We begin with an 81-residue helical minibinder, modelled against the phosphohistidine phosphatase SixA from Alteromonadaceae.

Here is the target: MRNNMSGQSSKDGILLFIMRHGEAEPLCQDDKGRQLTEVGRGQVARAAYWLQRQFLPEKQIDLVLVSPYRRTRQTFDTISAVISARHMEICQDITPNGHADWVHDYLDARLQQPEKDGMPLTSLMVVSHMPLVSYLVDSLCQSHTTSLFSTASIAVVNYWPEQHKGQLLYHYQGD

And here is the starting design: GVEELIEKFIEYHRKEVKSPPEEAYKFYKELRKFLEKEKEKEKDETMRAHIDNLLFLNFYLHLNKLKLSDEEVVKIFKRLF

Modelled complex:
Amino acid sequence: MRNNMSGQSSKDGILLFIMRHGEAEPLCQDDKGRQLTEVGRGQVARAAYWLQRQFLPEKQIDLVLVSPYRRTRQTFDTISAVISARHMEICQDITPNGHADWVHDYLDARLQQPEKDGMPLTSLMVVSHMPLVSYLVDSLCQSHTTSLFSTASIAVVNYWPEQHKGQLLYHYQGD
Amino acid sequence: GVEELIEKFIEYHRKEVKSPPEEAYKFYKELRKFLEKEKEKEKDETMRAHIDNLLFLNFYLHLNKLKLSDEEVVKIFKRLF
Repeated sequence: MRNNMSGQSSKDGILLFIMRHGEAEPLCQDDKGRQLTEVGRGQVARAAYWLQRQFLPEKQIDLVLVSPYRRTRQTFDTISAVISARHMEICQDITPNGHADWVHDYLDARLQQPEKDGMPLTSLMVVSHMPLVSYLVDSLCQSHTTSLFSTASIAVVNYWPEQHKGQLLYHYQGD
Repeated sequence: GVEELIEKFIEYHRKEVKSPPEEAYKFYKELRKFLEKEKEKEKDETMRAHIDNLLFLNFYLHLNKLKLSDEEVVKIFKRLF
């Protein structure tokens, strides 16, 4: 991939970053309120630095979709210390019980919407949960890899919205 | 609760890993069907998400022919949620 958010390696591909939240507190009855651990914050920080160095020389992502859960919002907050988001949206469709094919359809629709500032999206990050992130990568890439996402791992997909298909460039496993 | 589902997962995984391929596929399918049935009955979003993670792990372990100890299964689940 070229060094910039243009995403134009061979055609008008868009960089999609599919990320699972960092390590969170043990299971409890208030699942939505579970917070990142100190270890999880470290995992996310390291993942953000890796992503910035490898794919984001300008330290910015055009759009970040974040699940409403505490741990995914805290993951985004931690990423924000390293990488800015031009726009951020809370997305109800990417909660732990989201459906990958529906999310894929949503992403296609969102990527085809007129942008508020007239600029096309060249990068988009999803901050979400297992198992959704694994199935979403398979849906986006039309593959059967079904990778296990460790906490704070990031799959990097070069994606062509017109073809409804991407290619997995890299899968950073967290710790 | 989720603990009961994890114990059931462990029971079936043990049977699968000790079995020759044809019989192992049977235990994989039985666990899958059990989890699917539990999900159909479950209305709580959090529990449905936990069941989805168990369904993922059952498939993942079977697909990759991975053999986990009881302790390893528990560790993975704690990290999946």

Nothing here is measured in a lab: the structures and the effects of the mutations are all computed predictions.

The binder lays its third helix across the target, with its Phe56 settled into a largely nonpolar patch around target Met130, Pro131 and Leu148. The end of its fourth helix and its last residue reach target Arg20, Leu27 and Arg34. In each round we mutate the best design so far, which we call the parent sequence, and compare the two.

## Round 1: Y60R

Binder Tyr60, on helix 3, rests against target Leu148, and here it becomes arginine. The prediction places Y60R far below the parent sequence. No reliable bound arrangement emerges, so we can only infer that a charged side chain makes a poor partner for that leucine.

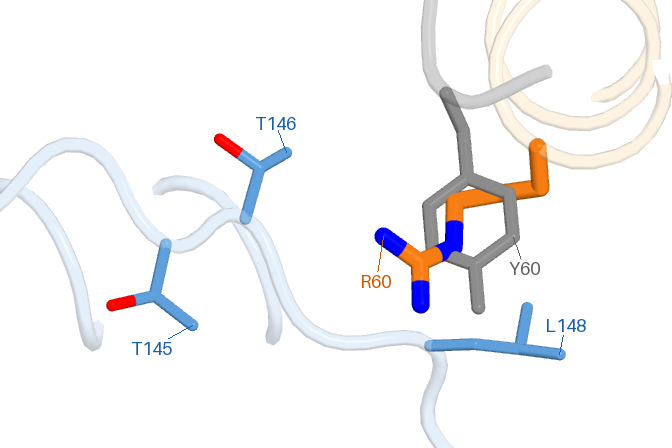
Y60R, with the old side chain in gray, the new one in orange, and target Thr145, Thr146 and Leu148 in blue. Each close-up shows one of several predicted models, with close polar atoms joined by dashes; a bond that most other predictions lack is treated as absent in the text.

## Round 2: N53V and F81H

Binder Asn53 hydrogen-bonds to the backbone of target Met130 and touches Pro131. Binder Phe81 leans on target Leu27, while its backbone bonds to Arg34. Set against the parent sequence, the N53V and F81H variant ranks far lower for predicted binding, and its placement is uncertain. Valine cannot make asparagine's side-chain hydrogen bond, but either mutation could be responsible.

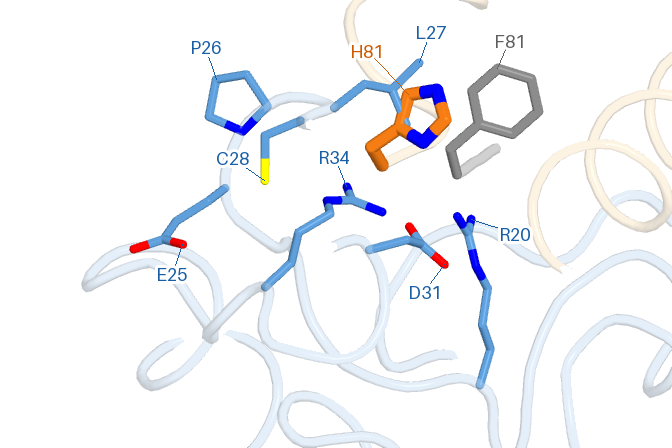
F81H, laid onto the parent's pose, near target Arg20, Leu27 and Arg34.

## Round 3: Y60F and F81E

Now Y60F takes the hydroxyl off the ring beside target Leu148, and F81E puts an acid where a ring meets target Leu27. Predicted binding drops steeply, leaving no trustworthy pose. Burying a charge against leucine may be costly, though we cannot separate that from the missing hydroxyl.

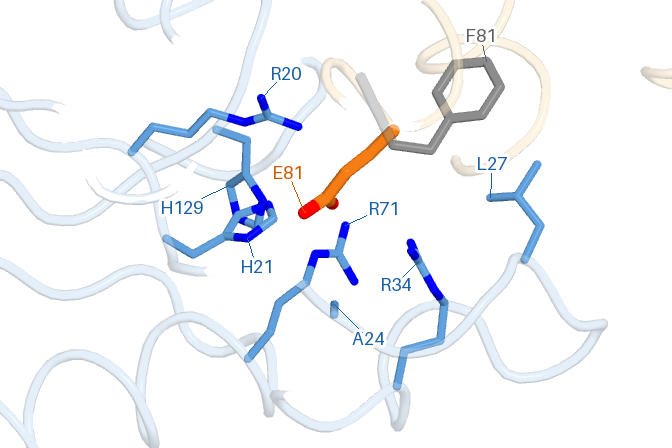
F81E, overlaid on the parent's pose, with target Arg20, Leu27, Arg34 and Arg71.

## Round 4: R79K

Binder Arg79, on helix 4, hydrogen-bonds through its backbone to target Arg20. With R79K, the design is expected to rank far below the parent sequence, and it cannot be placed with confidence. Lysine keeps both the charge and the backbone, so the contacts do not explain this.

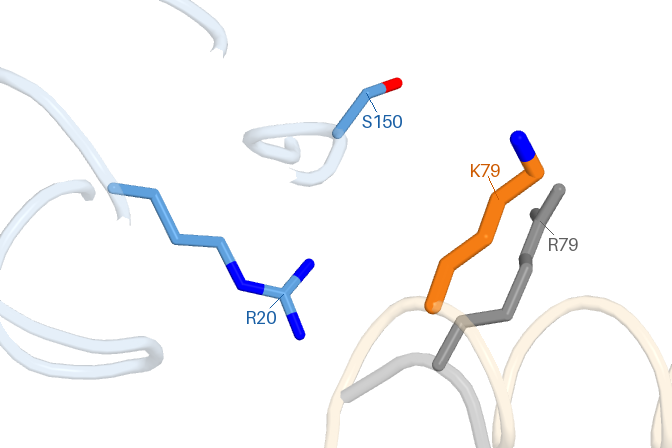
R79K beside target Arg20 and Ser150.

## Round 5: V2L and T46H

Binder Val2, on helix 1, has no consistent contact with the target, while Thr46, on helix 3, sits against target Asp31. Introducing V2L and T46H is predicted to lower binding greatly. We get no dependable complex to inspect. Histidine may be too bulky beside Asp31, but a contribution from V2L remains possible.

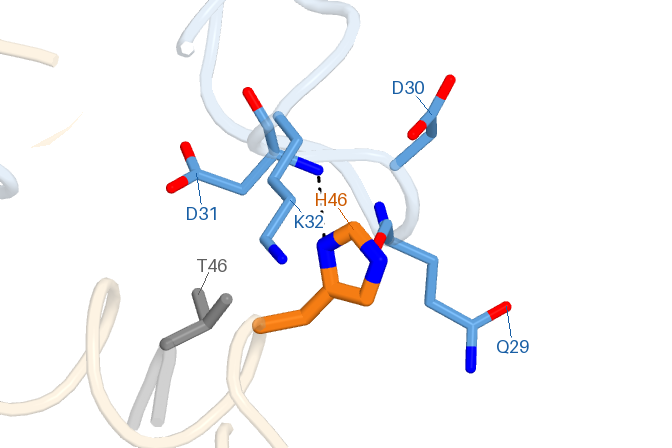
T46H alongside target Gln29, Asp30, Asp31 and Lys32.

## Round 6: L80W

Next comes L80W, at a binder leucine that touches target Met130 and bonds through its backbone to Arg20. The result is modelled as a much looser binder than the parent sequence, with no settled position on the target. Plausibly, a space that suits leucine cannot hold tryptophan's double ring.

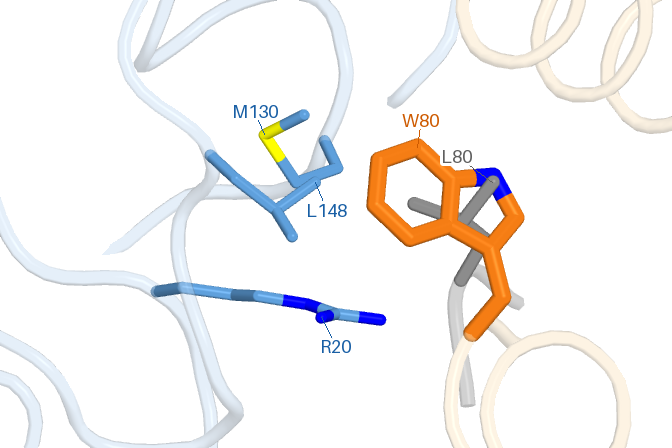
L80W among target Arg20, Met130 and Leu148.

## Round 7: F56V

Now consider binder Phe56, which touches target Met130, Pro131, Ser134, Tyr135, Thr146 and Leu148. The calculation puts F56V far beneath the parent sequence and yields no convincing pose. Valine is also hydrophobic, but it is probably too short to span the surface that the ring covers.

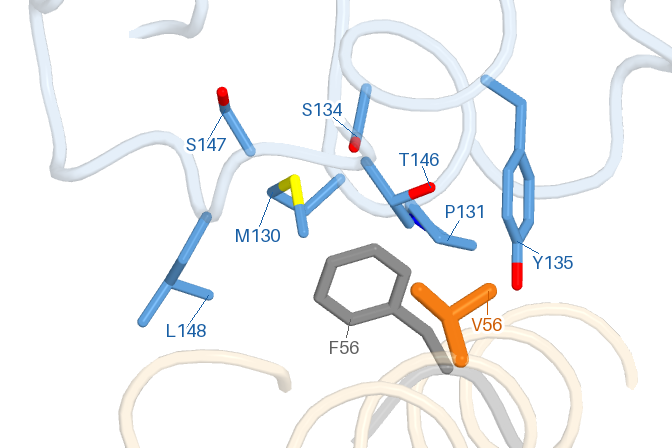
F56V, laid onto the parent's pose, facing target Met130, Pro131, Tyr135 and Leu148.

## Round 8: Y60E

We return to binder Tyr60 and its contact with target Leu148. Compared with the parent sequence, Y60E ranks far lower for computed binding, and the docking is unresolved. Both charges have now fared badly here, which suggests that the loss of tyrosine's packing matters more than the sign of the charge.

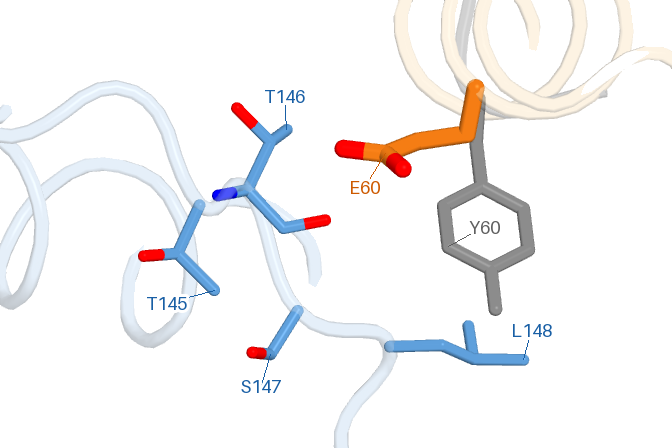
Y60E, superimposed on the parent's pose, beside target Thr145 through Leu148.

## Round 9: Y60M and F81D

Here Y60M offers target Leu148 a flexible nonpolar chain in place of a ring, and F81D swaps the ring against target Leu27 for a short acid. Modelled binding falls sharply, with no reliable contacts to read. Packing may suffer at either site, or both. Our parent sequence is still the starting design.

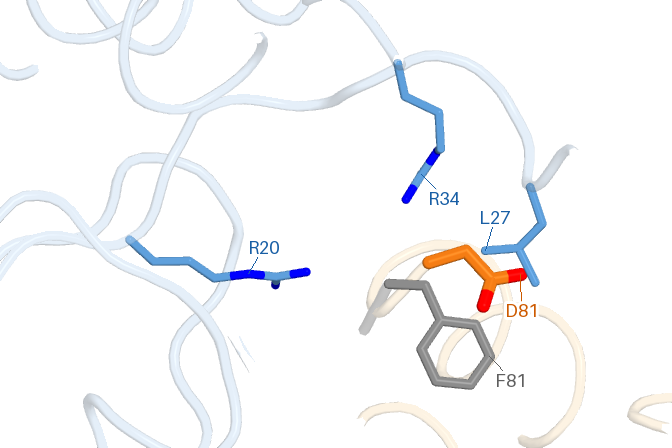
F81D, placed on the parent's pose, with target Arg20, Leu27 and Arg34.

## Round 10: F59K

Binder Phe59, on helix 3, lies against target Thr146. With F59K, the design is predicted to rank far above the parent sequence, and we carry the mutation forward. The lysine still touches Thr146, so no new partner accounts for the gain. Perhaps this spot suits a chain that packs with its carbons and offers a charged tip to water.

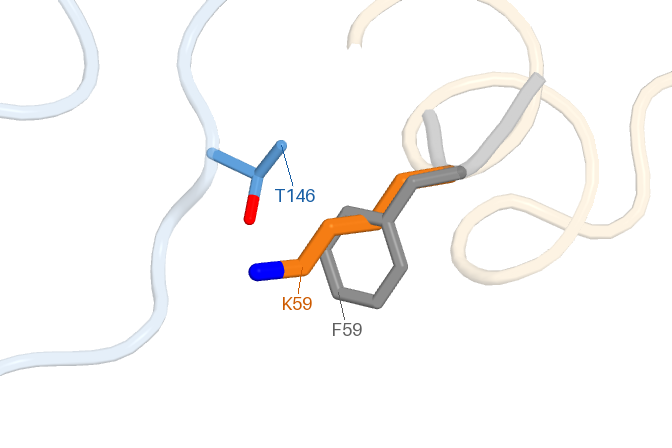
F59K next to target Thr146.

## Round 11: T46K

Binder Thr46, the neighbour of target Asp31, now changes alone. Introducing T46K is expected to weaken binding greatly. Yet the lysine keeps the Asp31 contact and adds a hydrogen bond to the backbone of target Cys28. Those contacts do not explain the loss, although, together with T46H, the result hints that a compact residue fits best.

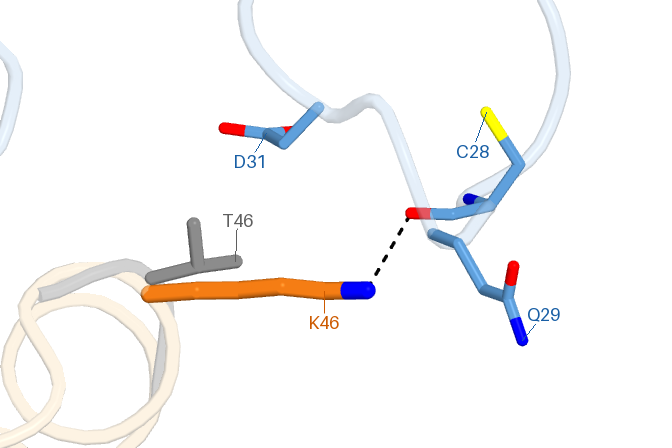
T46K with target Cys28, Gln29 and Asp31.

## Round 12: E45Q

The mutation under test is E45Q. In the parent sequence, binder Glu45 on helix 3 forms a salt bridge with target Lys32 and hydrogen-bonds to Asn97 through both side chain and backbone. The variant is predicted to bind about as tightly, and we keep Glu45. Glutamine retains the backbone bond and rests against Asn97, but loses the other interactions. They may be worth little here, perhaps because water competes for them.

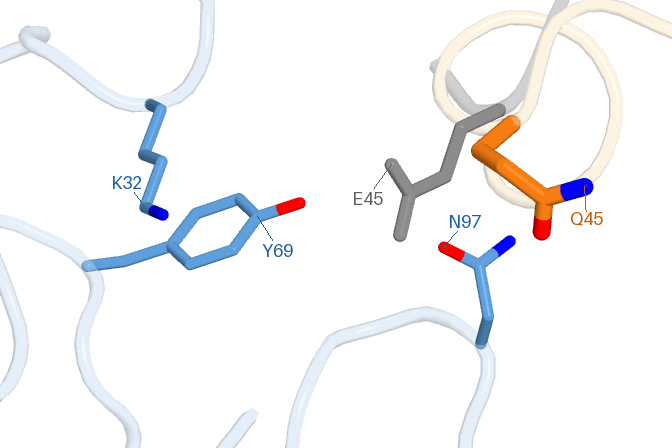
E45Q near target Lys32, Tyr69 and Asn97.

## Round 13: E45Y and R48L

E45Y replaces that same partner of target Lys32 and Asn97, while R48L changes a binder arginine that only grazes Asn97. The prediction places this pair below the parent sequence. Tyrosine keeps just the backbone bond, and leucine still brushes Asn97. Since glutamine manages without the salt bridge, tyrosine's bulk or the change at position 48 seems a likelier cause.

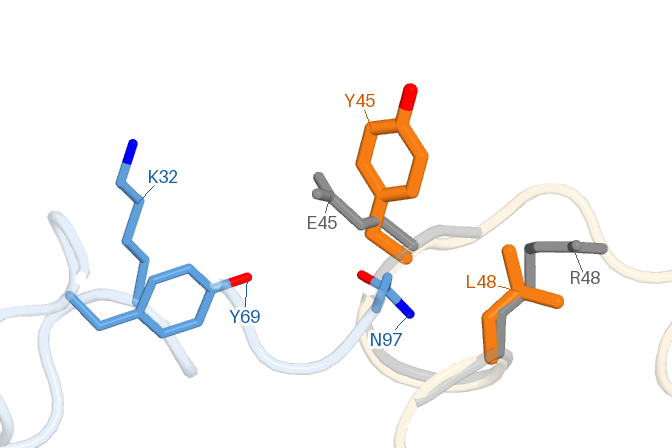
E45Y and R48L with target Lys32, Tyr69 and Asn97.

## Round 14: L55W

Binder Leu55, on helix 3, makes no lasting contact with the target. Judged against the parent sequence, L55W ranks lower for predicted binding. The tryptophan reaches target Tyr135, binder Tyr60 picks up target Thr146, and binder Arg79 gains a hydrogen bond to target Ser150. The added contacts leave the decline unexplained, though accommodating the large ring might strain the fit.

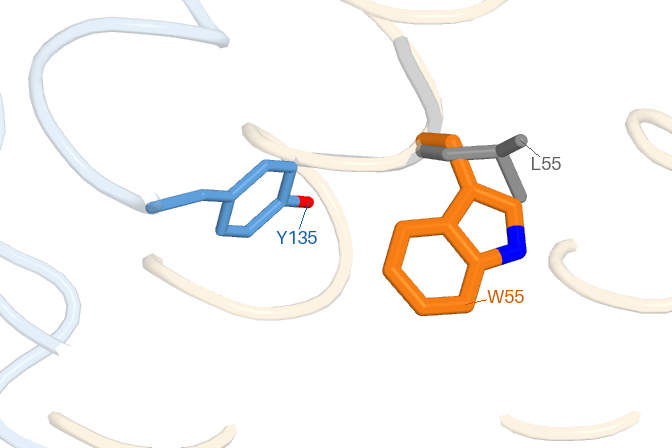
L55W beside target Tyr135.

## Round 15: F56Q

We come back to binder Phe56, in its patch around target Met130, Pro131 and Leu148. Given F56Q, computed binding drops a long way, and the binder has no clear seat. Neither small, nonpolar valine nor polar glutamine substitutes, so the patch probably needs both size and hydrophobicity.

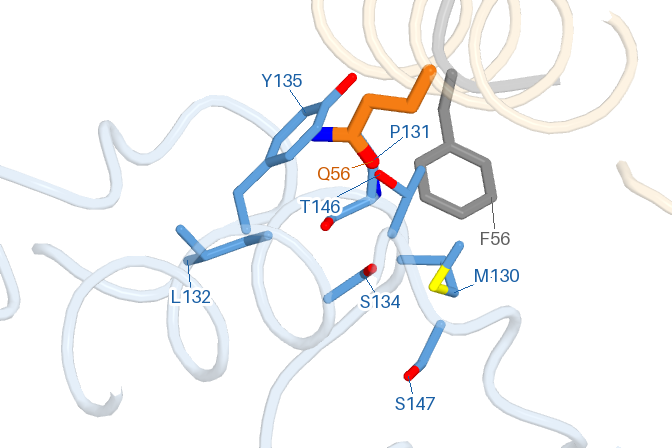
F56Q, laid onto the parent's pose, facing target Met130, Pro131, Tyr135 and Thr146.

## Round 16: R79S and F81L

Binder Arg79 and Phe81 bond through their backbones to target Arg20 and Arg34 respectively, and the ring also meets target Leu27. With R79S and F81L, the design is expected to rank above the parent sequence, so both go forward. The backbone bonds persist, and leucine takes over the contact with Leu27. Removing a positive charge near Arg20 could help, or leucine could fit more neatly; we cannot credit either alone.

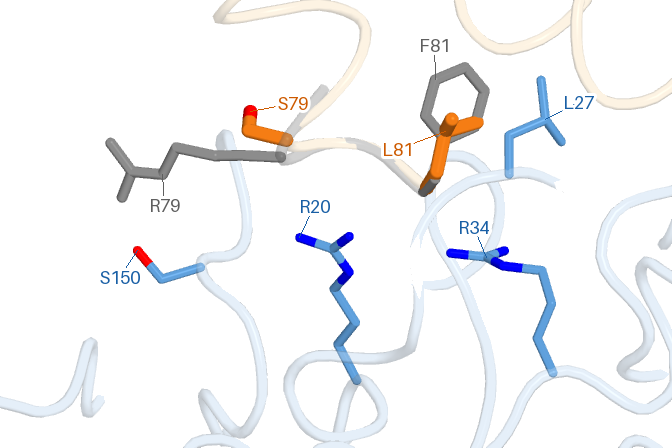
R79S and F81L with target Arg20, Leu27, Arg34 and Ser150.

## Round 17: H50V

Binder His50, on helix 3, also presses against target Leu27. Introducing H50V is predicted to raise binding, and we keep it. Valine only skims Leu27, while binder Asn53 regains the hydrogen bond to the backbone of target Met130 that we saw at the start. The smaller side chain may let the helix settle more comfortably.

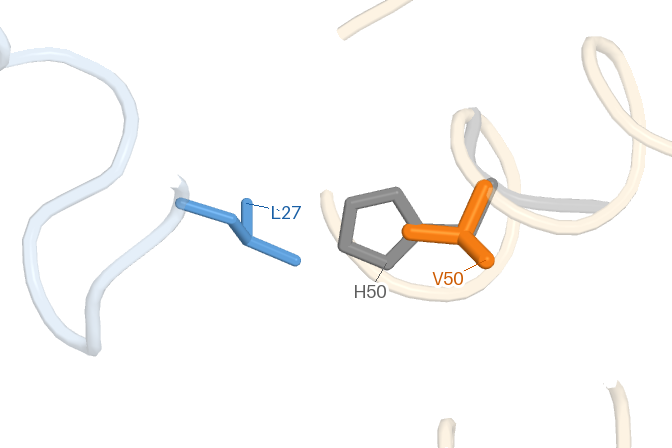
H50V next to target Leu27.

## What the predictions favor

The best design overall carries H50V, F59K, R79S and F81L. It ranks far above the start for predicted binding, and its interface is modelled with confidence.

Its sequence is: GVEELIEKFIEYHRKEVKSPPEEAYKFYKELRKFLEKEKEKEKDETMRAVIDNLLFLNKYLHLNKLKLSDEEVVKIFKSLL

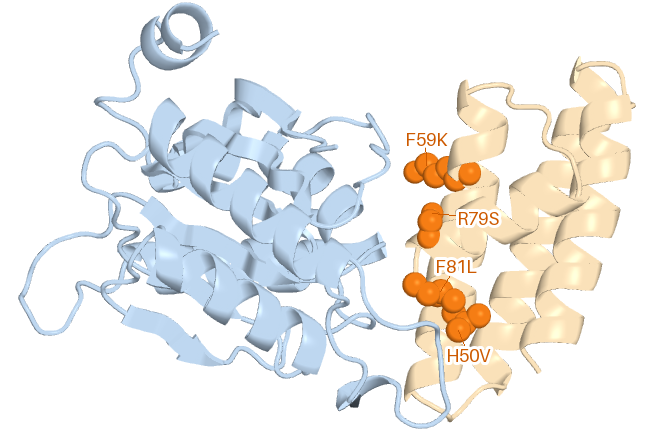
The final complex, with the target in pale blue, the binder in pale orange, and the side chains changed from the start as orange spheres.

So what does this target want? The predictions favor a hydrophobic centre, with binder Phe56 spread across target Met130, Pro131, Tyr135 and Leu148, and binder Tyr60, Ile76 and Leu80 gathered around that same leucine. Around it, they favor keeping the hydrogen bonds from binder Asn53 to the target backbone, and from the backbone of binder positions 79 to 81 to target Arg20 and Arg34.

Elsewhere on the binder, they prefer lysine to phenylalanine at 59, valine to histidine at 50, threonine at 46, and serine at 79 paired with leucine at 81. Position 45 accepts glutamate or glutamine.

They argue against a small or polar residue at 56, a charge at 60, tryptophan at 55 or 80, and lysine at 46 or 79. Histidine and acids at 81 also look unpromising, though we see them only alongside other mutations. And they give us reason to be wary of larger side chains that simply add contacts, since a variant can touch more of this target and still be predicted to bind less well.